Side-chain changes in a minibinder against a DUF1902 domain-containing protein

The site on this Hyphomicrobiales protein poses a mixed chemical problem. It offers two strand edges whose backbones need hydrogen-bond partners, and a helix on which nonpolar side chains lie among charged ones. A binder must pair with the strands while suiting both kinds of side chain. All structures and binding effects described here are model predictions, and experiments might show otherwise.

Target sequence: MSEKLRVICYQDHGVWLAQALEHDICVQADSLDDLYGRLEVAVRLESESGGLDNIAPAPAHFQRMWDKKAGSYTPMSANSDHYEMALAA

Starting binder sequence: SRKKLPEVNIKASGKELRRQIREILKSLPPEDRTEFLIQVAERRAEEDGIILFELEIDENGKFNYSFYFPSN

Predicted starting complex, target first:
Amino acid sequence: MSEKLRVICYQDHGVWLAQALEHDICVQADSLDDLYGRLEVAVRLESESGGLDNIAPAPAHFQRMWDKKAGSYTPMSANSDHYEMALAA
Amino acid sequence: SRKKLPEVNIKASGKELRRQIREILKSLPPEDRTEFLIQVAERRAEEDGIILFELEIDENGKFNYSFYFPSN
Repeated sequence: MSEKLRVICYQDHGVWLAQALEHDICVQADSLDDLYGRLEVAVRLESESGGLDNIAPAPAHFQRMWDKKAGSYTPMSANSDHYEMALAA
Repeated sequence: SRKKLPEVNIKASGKELRRQIREILKSLPPEDRTEFLIQVAERRAEEDGIILFELEIDENGKFNYSFYFPSN
């Protein structure tokens, strides 16, 4: 199954949290290395347990958080630097 | 033990930051590219308090990350 999940990662009182948007998957850890690992385990487990389609979207305020920030941001991927359009701005 | 990877000027404008990232990605072996992006995003989080990214499982079961950086 190949689905892209948008993830908001933030720190609250010294704890890192990662919240996916399309499916309500949330993990926490004391370090970013642990956080990414826990997120991957959670996503793989849910994906294997019947697919992500059975998991409702995150609470709506996360979508608003994303919208507030992402509008002035541009994604960059390790897998494709082929013809990423440079915006003429 | 984290691998030592090239650093970028984290406080540069978004366009300049993304240009530096792109140049470094071209010079890195493919196996180092995701860790480099993670390290840059971690440094930005010290400034912004937030990391935005997309996560995908490819056909080989590998996780692929796309990190969001300022556009300007």

In the 72-residue starting binder, the first strand pairs with target L5, V7 and C9, and the second with target T74 and M76. Both strands direct side chains toward the target helix bearing Y36 and E40, and two binder helices add further contacts. Each mutant is compared with the parent sequence, meaning the best design at that point. Changes always refer to binder residues.

The combined effect of R44Q, L55I and N64Q is to raise predicted affinity. Binder position 44, in the second helix, makes no lasting contact with the target in either form. I55 keeps the first strand's backbone hydrogen bond to target L5 but loses the leucine's contact with target L39, while Q64 in the second strand only grazes target N79, to which asparagine hydrogen-bonds. These contacts do not explain the gain. All three changes enter the parent sequence.

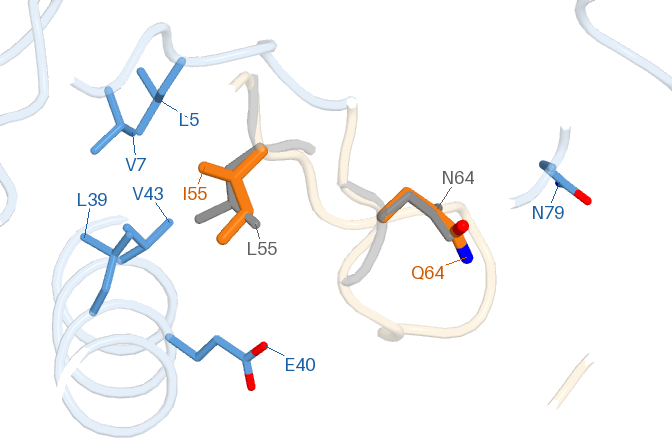
L55I and N64Q near target L5, L39 and N79, with old side chains in gray, new ones in orange and target residues in blue. Dashes in these pictures mark polar contacts in a single prediction; the text goes by what most predictions agree on, which may be fewer bonds.

The mutant E42Y, A45P, Y68K is predicted to be strongly affinity-reducing. In the second helix, Y42 trades target L32 for W16, and P45 loses the alanine's contact with that tryptophan. K68 still lies against target W66, Y73 and P75. Proline may distort the helix, and lysine may cover this ring-rich patch less well than tyrosine, but the effects cannot be separated.

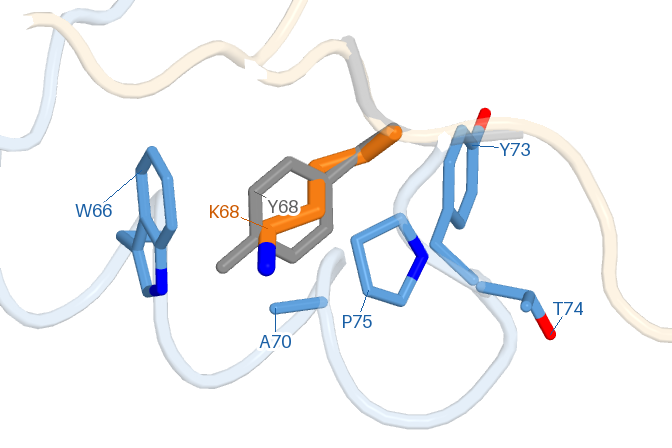
Y68K beside target W66, Y73 and P75.

The N9D variant is predicted to bind about as strongly as the parent sequence. This loop position stays clear of the target with either residue, so the added charge has no evident partner. The change is not kept.

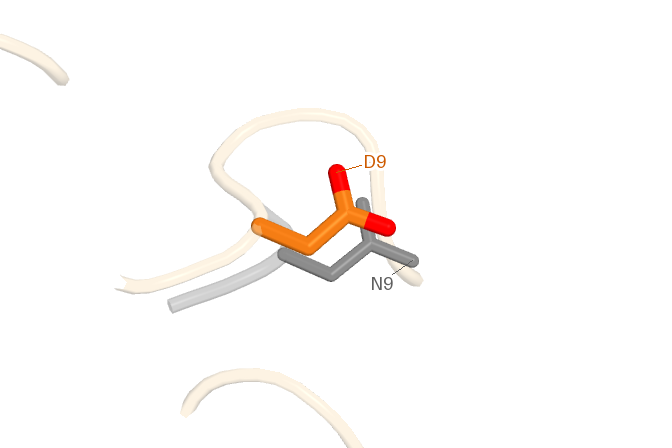
N9D, with no target residue close enough to be drawn.

If L37Q and E42K are applied, predicted binding goes down. In the second helix, Q37 gives up contact with target S77 and hydrogen-bonds to the backbone of target M76. K42 stays against target L32 and replaces a like-charge approach to target D33 with a salt bridge. These polar gains may not repay the loss of the nonpolar leucine, although neither change is tested alone.

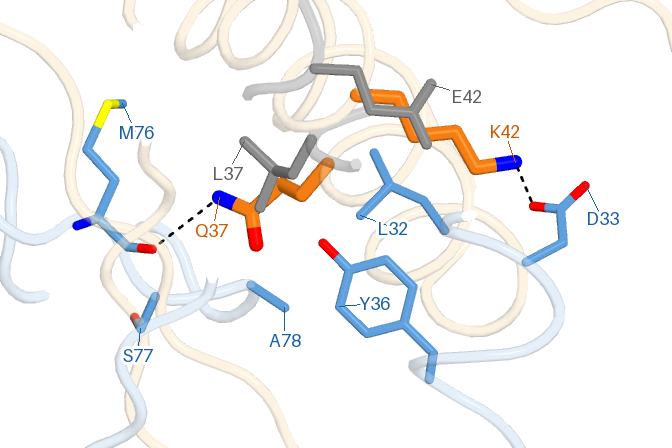
L37Q and E42K with target L32, D33, M76, S77 and A78.

The effect of L5F and I24V is higher predicted affinity. Neither the loop position 5 nor position 24 in the first helix holds a contact with the target, before or after. Altered packing within the binder could be responsible, but the interface offers no explanation. Both changes are carried forward.

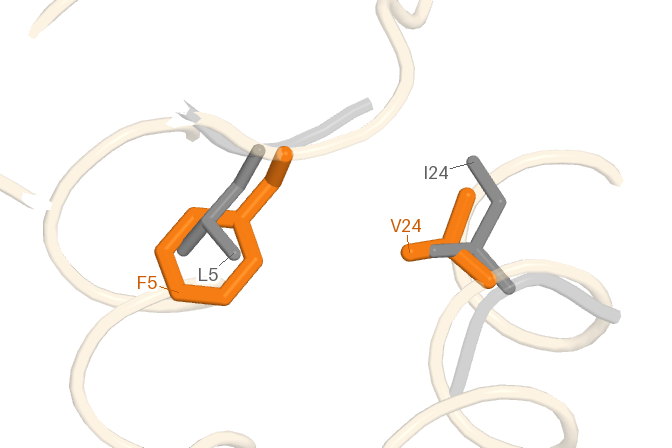
L5F and I24V, with no target residue near enough to appear.

The mutant F53V, F63L, Y68R is classed as strongly affinity-reducing in the predictions. V53 keeps its pairing with target V7 but no longer reaches target Y36 or L39, and L63 retains target E40 while losing V43 and R44. R68 preserves the tyrosine's contacts and adds a hydrogen bond to the backbone of target Y73. Reduced coverage of the target helix by the two smaller side chains is a plausible cause.

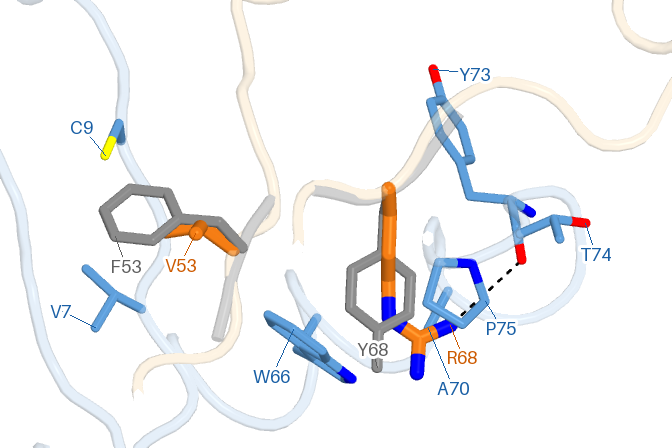
Y68R and F53V with target V7, C9, W66, Y73 and P75.

The R33L, Y68M variant is expected to bind less strongly. L33, in the second helix, touches target A78 as arginine does. M68 keeps the tyrosine's neighbors and also reaches target A70. With no contact lost, the cost may lie in removing the charge at 33, the ring at 68, or both.

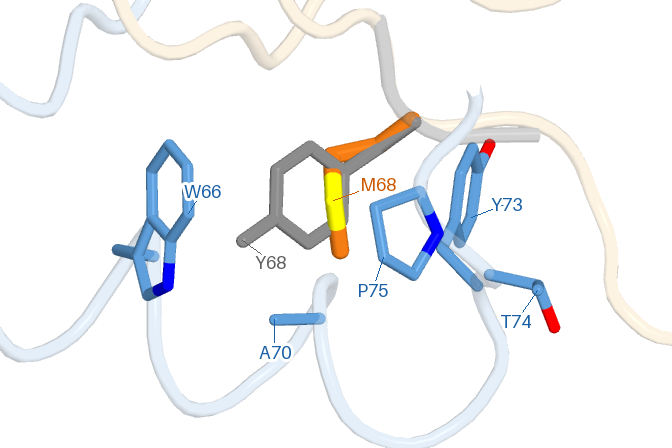
Y68M among target W66, A70, Y73, T74 and P75.

With R18M, E56D and F63H applied, predicted binding falls sharply. M18, in the first helix, still meets target T74 and M76, while the shorter D56 only brushes target E3 and K4. H63 loses target R44, and nearby binder Y65 loses both its contact with target Y36 and its hydrogen bond to target E40. A smaller, more polar ring at 63 may loosen this region, though the other changes could contribute.

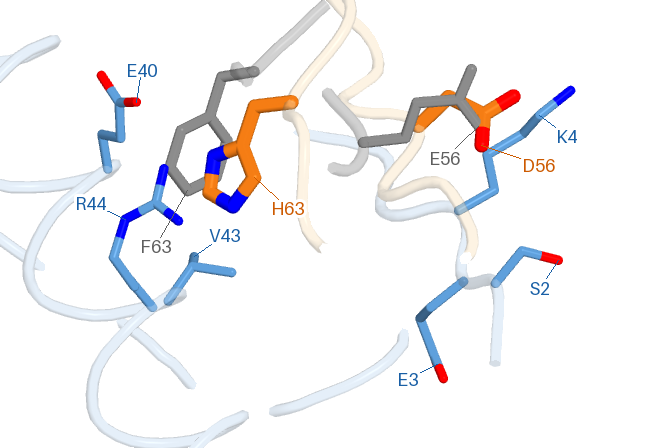
F63H and E56D with target E3, K4, E40, V43 and R44.

The E56Y change leaves predicted affinity about where it is. The tyrosine, in the first strand, keeps contact with target K4 and adds M1, and binder I57 gains a backbone hydrogen bond to target S2. Contacts with a chain terminus, which is often mobile, may be worth little. The parent sequence keeps E56.

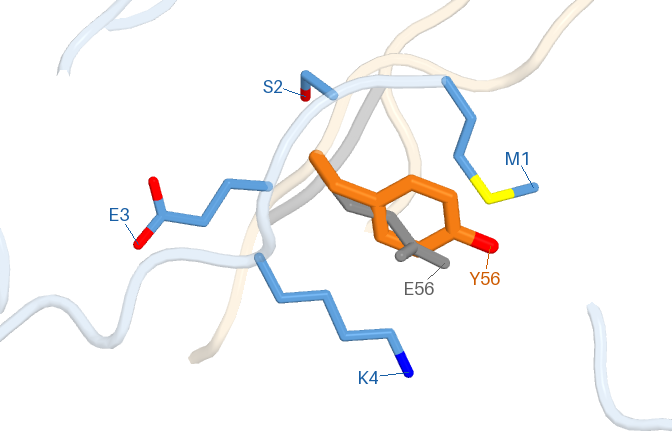
E56Y beside target M1, S2, E3 and K4.

The mutant R18N, F67Y is computed to be affinity-reducing. N18 keeps target M76 but loses T74. Y67 preserves the second strand's pairing with target M76 and adds a hydrogen bond to target Y36, while binder S71 loses hydrogen bonds to the backbone of target Y73 and T74. The new bond may not offset the weakened hold around target T74.

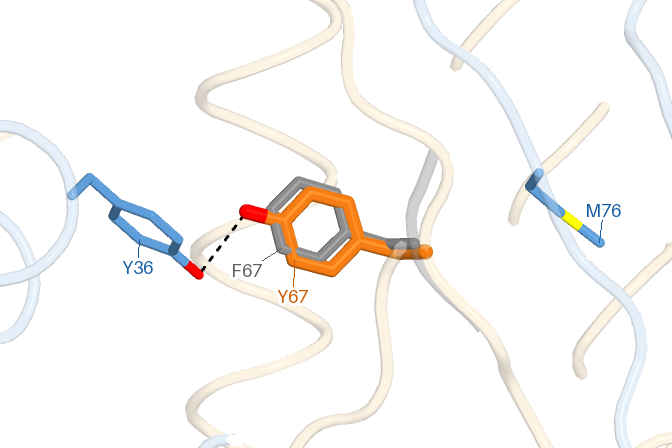
F67Y with target Y36 and M76.

The I38K variant is predicted to bind more strongly. Lysine, like isoleucine, rests against target Y36 from the second helix, presumably through its methylene groups. Its positive charge may suit a target helix carrying D33 and E40, but it forms no salt bridge, and the one between binder R2 and target D33 disappears, so this explanation is tentative. K38 joins the parent sequence.

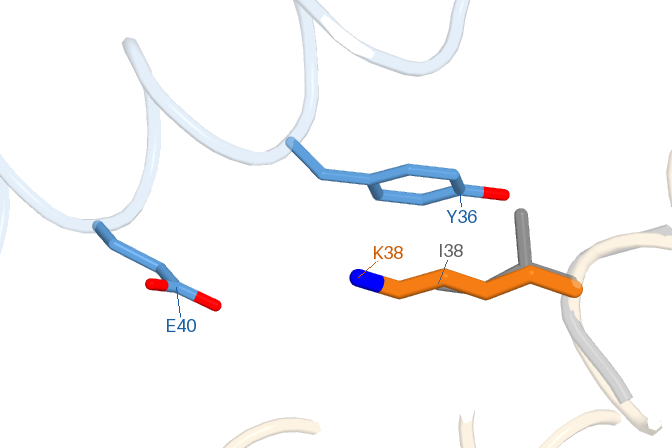
I38K near target Y36 and E40.

If Q64N is applied, predicted binding stays roughly flat. In the present parent sequence Q64 hydrogen-bonds to target N79, and the restored asparagine does too. Either amide appears adequate, which suggests that N64Q contributes little to the first mutant's gain. Q64 is retained.

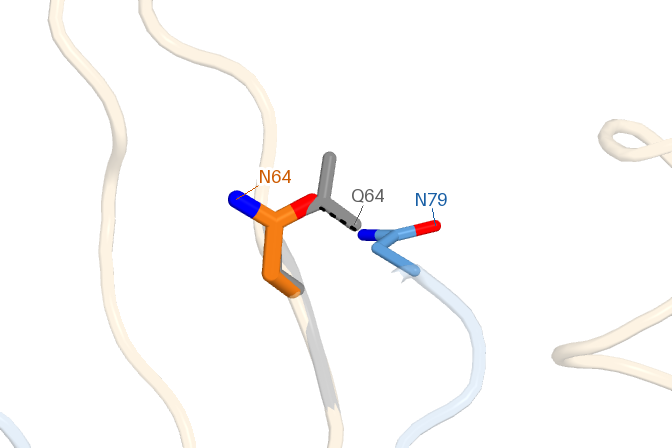
Q64N beside target N79.

The joint effect of K38W, S66I and F69S is a large drop in predicted affinity. W38 still touches target Y36, but binder F53 no longer does. In the second strand, I66 shifts from target S77 to P75, and S69 keeps its backbone bond to target T74 while losing side-chain contact with M76. Crowding at target Y36 and uncovering of target M76 are both possible causes.

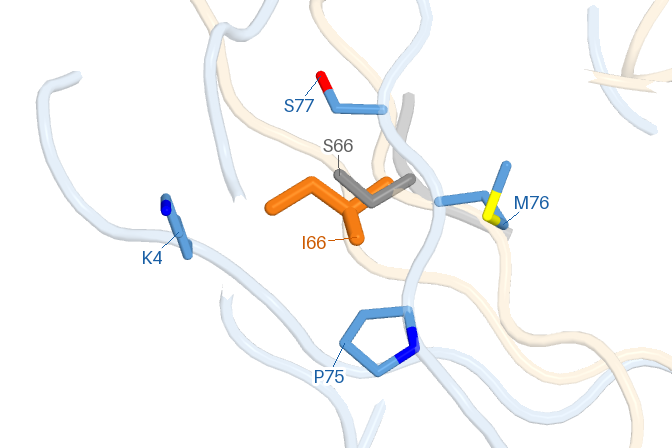
S66I with target K4, P75, M76 and S77.

The mutant S66A is classed as approximately affinity-neutral by prediction. Alanine keeps the contact with target S77, suggesting that the serine hydroxyl is dispensable, although binder Y65 loses its backbone bond to target A78. The change is not adopted.

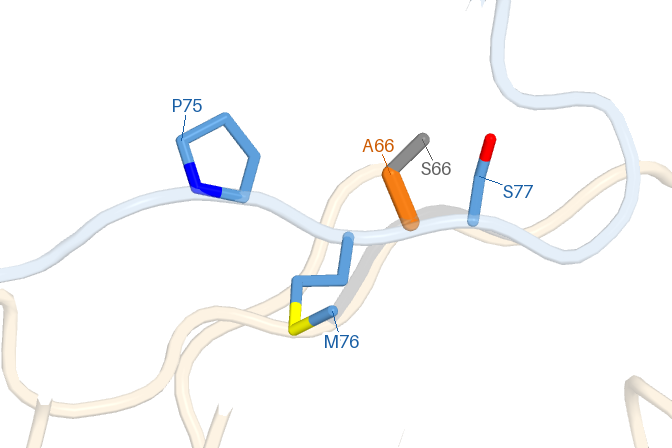
S66A with target P75, M76 and S77.

The F63M, P70E variant is predicted to bind less strongly. M63 touches target E40 but not V43 or R44, and E70, at the end of the second strand, only skims target S72 and Y73 where proline sits against Y73. Like leucine and histidine, methionine covers less of the target helix than phenylalanine, though each is tested only alongside other changes.

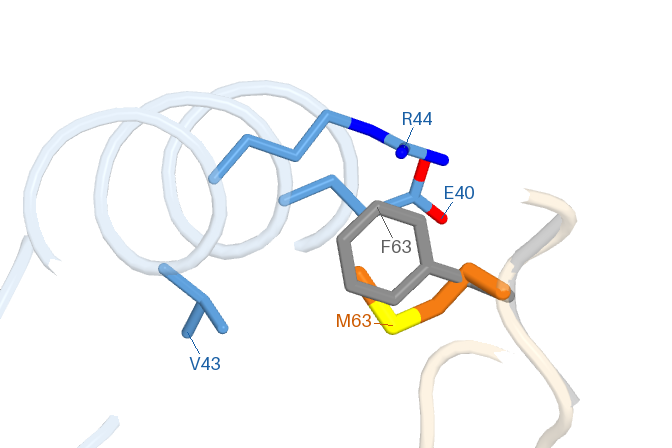
F63M facing target E40, V43 and R44.

If I50Y is applied, binding is expected to stay about level. The tyrosine, in the first strand, keeps target I8 and extends to target Y10 and M65. The position evidently has room for a ring, but the wider contact brings no clear benefit, and I50 remains.

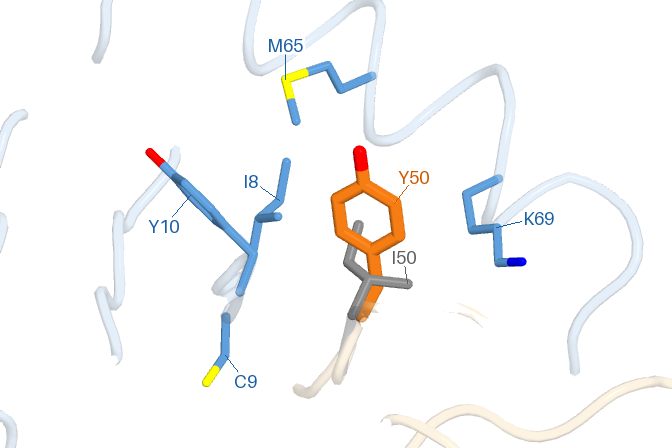
I50Y with target I8, Y10 and M65.

Together, S1G, F67W and F69I lower predicted affinity greatly. Binder position 1 stays off the interface. W67 adds a hydrogen bond to target Y36 and I69 still touches target M76, but binder Y65 and S66 lose their links to target A78 and S77, respectively. The bulkier ring or the branched isoleucine may disturb the seating of the second strand.

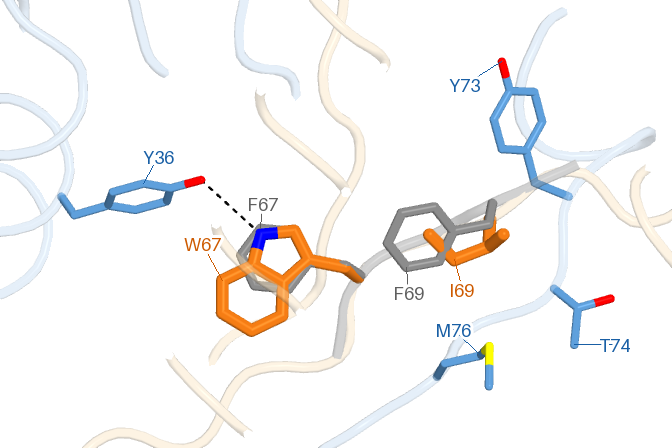
F67W and F69I with target Y36, Y73, T74 and M76.

The mutant R33F is predicted to be affinity-reducing. Phenylalanine keeps target A78 and adds H82, yet binder Y65 loses its backbone bond to target A78 and binder S71 loosens from target Y73. This isolated change, consistent with the mutant containing R33L, suggests that position 33 suits a flexible, charged side chain better than a hydrophobic one.

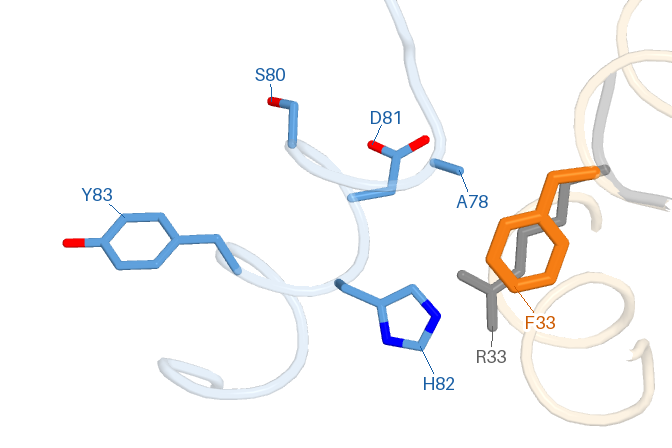
R33F near target A78, D81, H82 and Y83.

The R22Q, L25Y variant is expected to bind less strongly. In the first helix, Q22 leaves target M76 for Y83, while Y25 loses the leucine's contact with target Y83 and finds no replacement. Binder Q64 also loses its hydrogen bond to target N79. The helix may fit less well against this part of the target, and the changes are not kept.

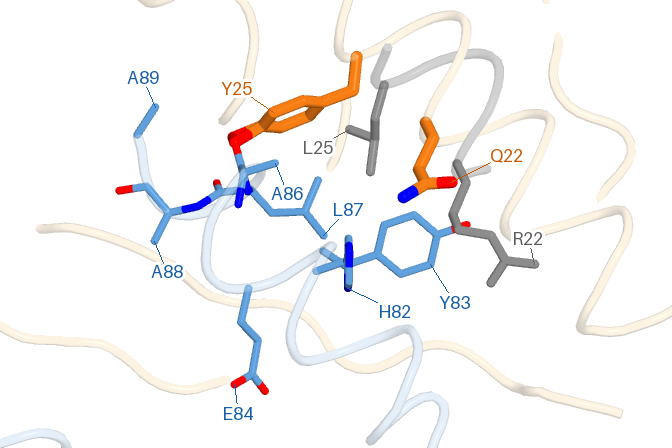
L25Y and R22Q near target H82, Y83, E84 and L87.

The best design overall carries L5F, I24V, I38K, R44Q, L55I and N64Q. It is predicted to bind far better than the starting design, and its interface is modelled with confidence.

Final binder sequence: SRKKFPEVNIKASGKELRRQIREVLKSLPPEDRTEFLKQVAERQAEEDGIILFEIEIDENGKFQYSFYFPSN

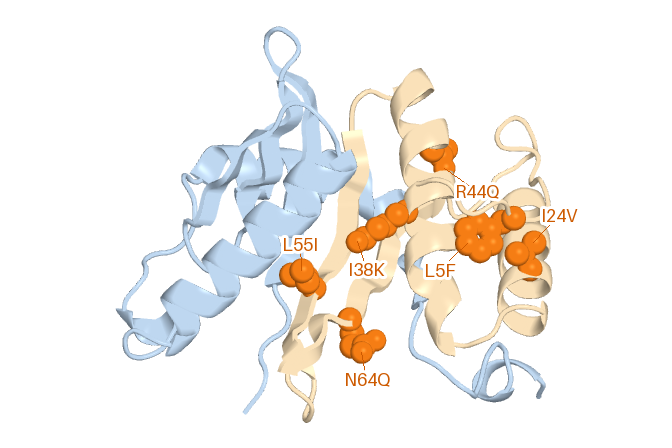
The final complex, with the target in pale blue, the binder in pale orange and side chains that differ from the start as orange spheres.

The predictions favor a binder that pairs with both target strand edges, through binder I51, F53 and I55 on one side and Y65, F67, F69 and S71 on the other. Aromatic side chains appear to carry much of the interface: F53 against target Y36 and L39, F63 against target E40, V43 and R44, Y65 and F67 at target Y36, Y68 over target W66, Y73 and P75, and F69 on target M76. Every mutant replacing one of these fares worse, although always with accompanying changes. Single changes support lysine over isoleucine at binder position 38 and arginine over phenylalanine at 33. They also indicate tolerance for either amide at 64, serine or alanine at 66, and tyrosine at 50 or 56.

The predictions disfavor mutants that shrink the interface aromatics, enlarge F67, put proline in the second helix or make position 33 hydrophobic. An added hydrogen bond or salt bridge does not ensure a predicted gain, and positions away from the interface can still matter, as L5F with I24V shows.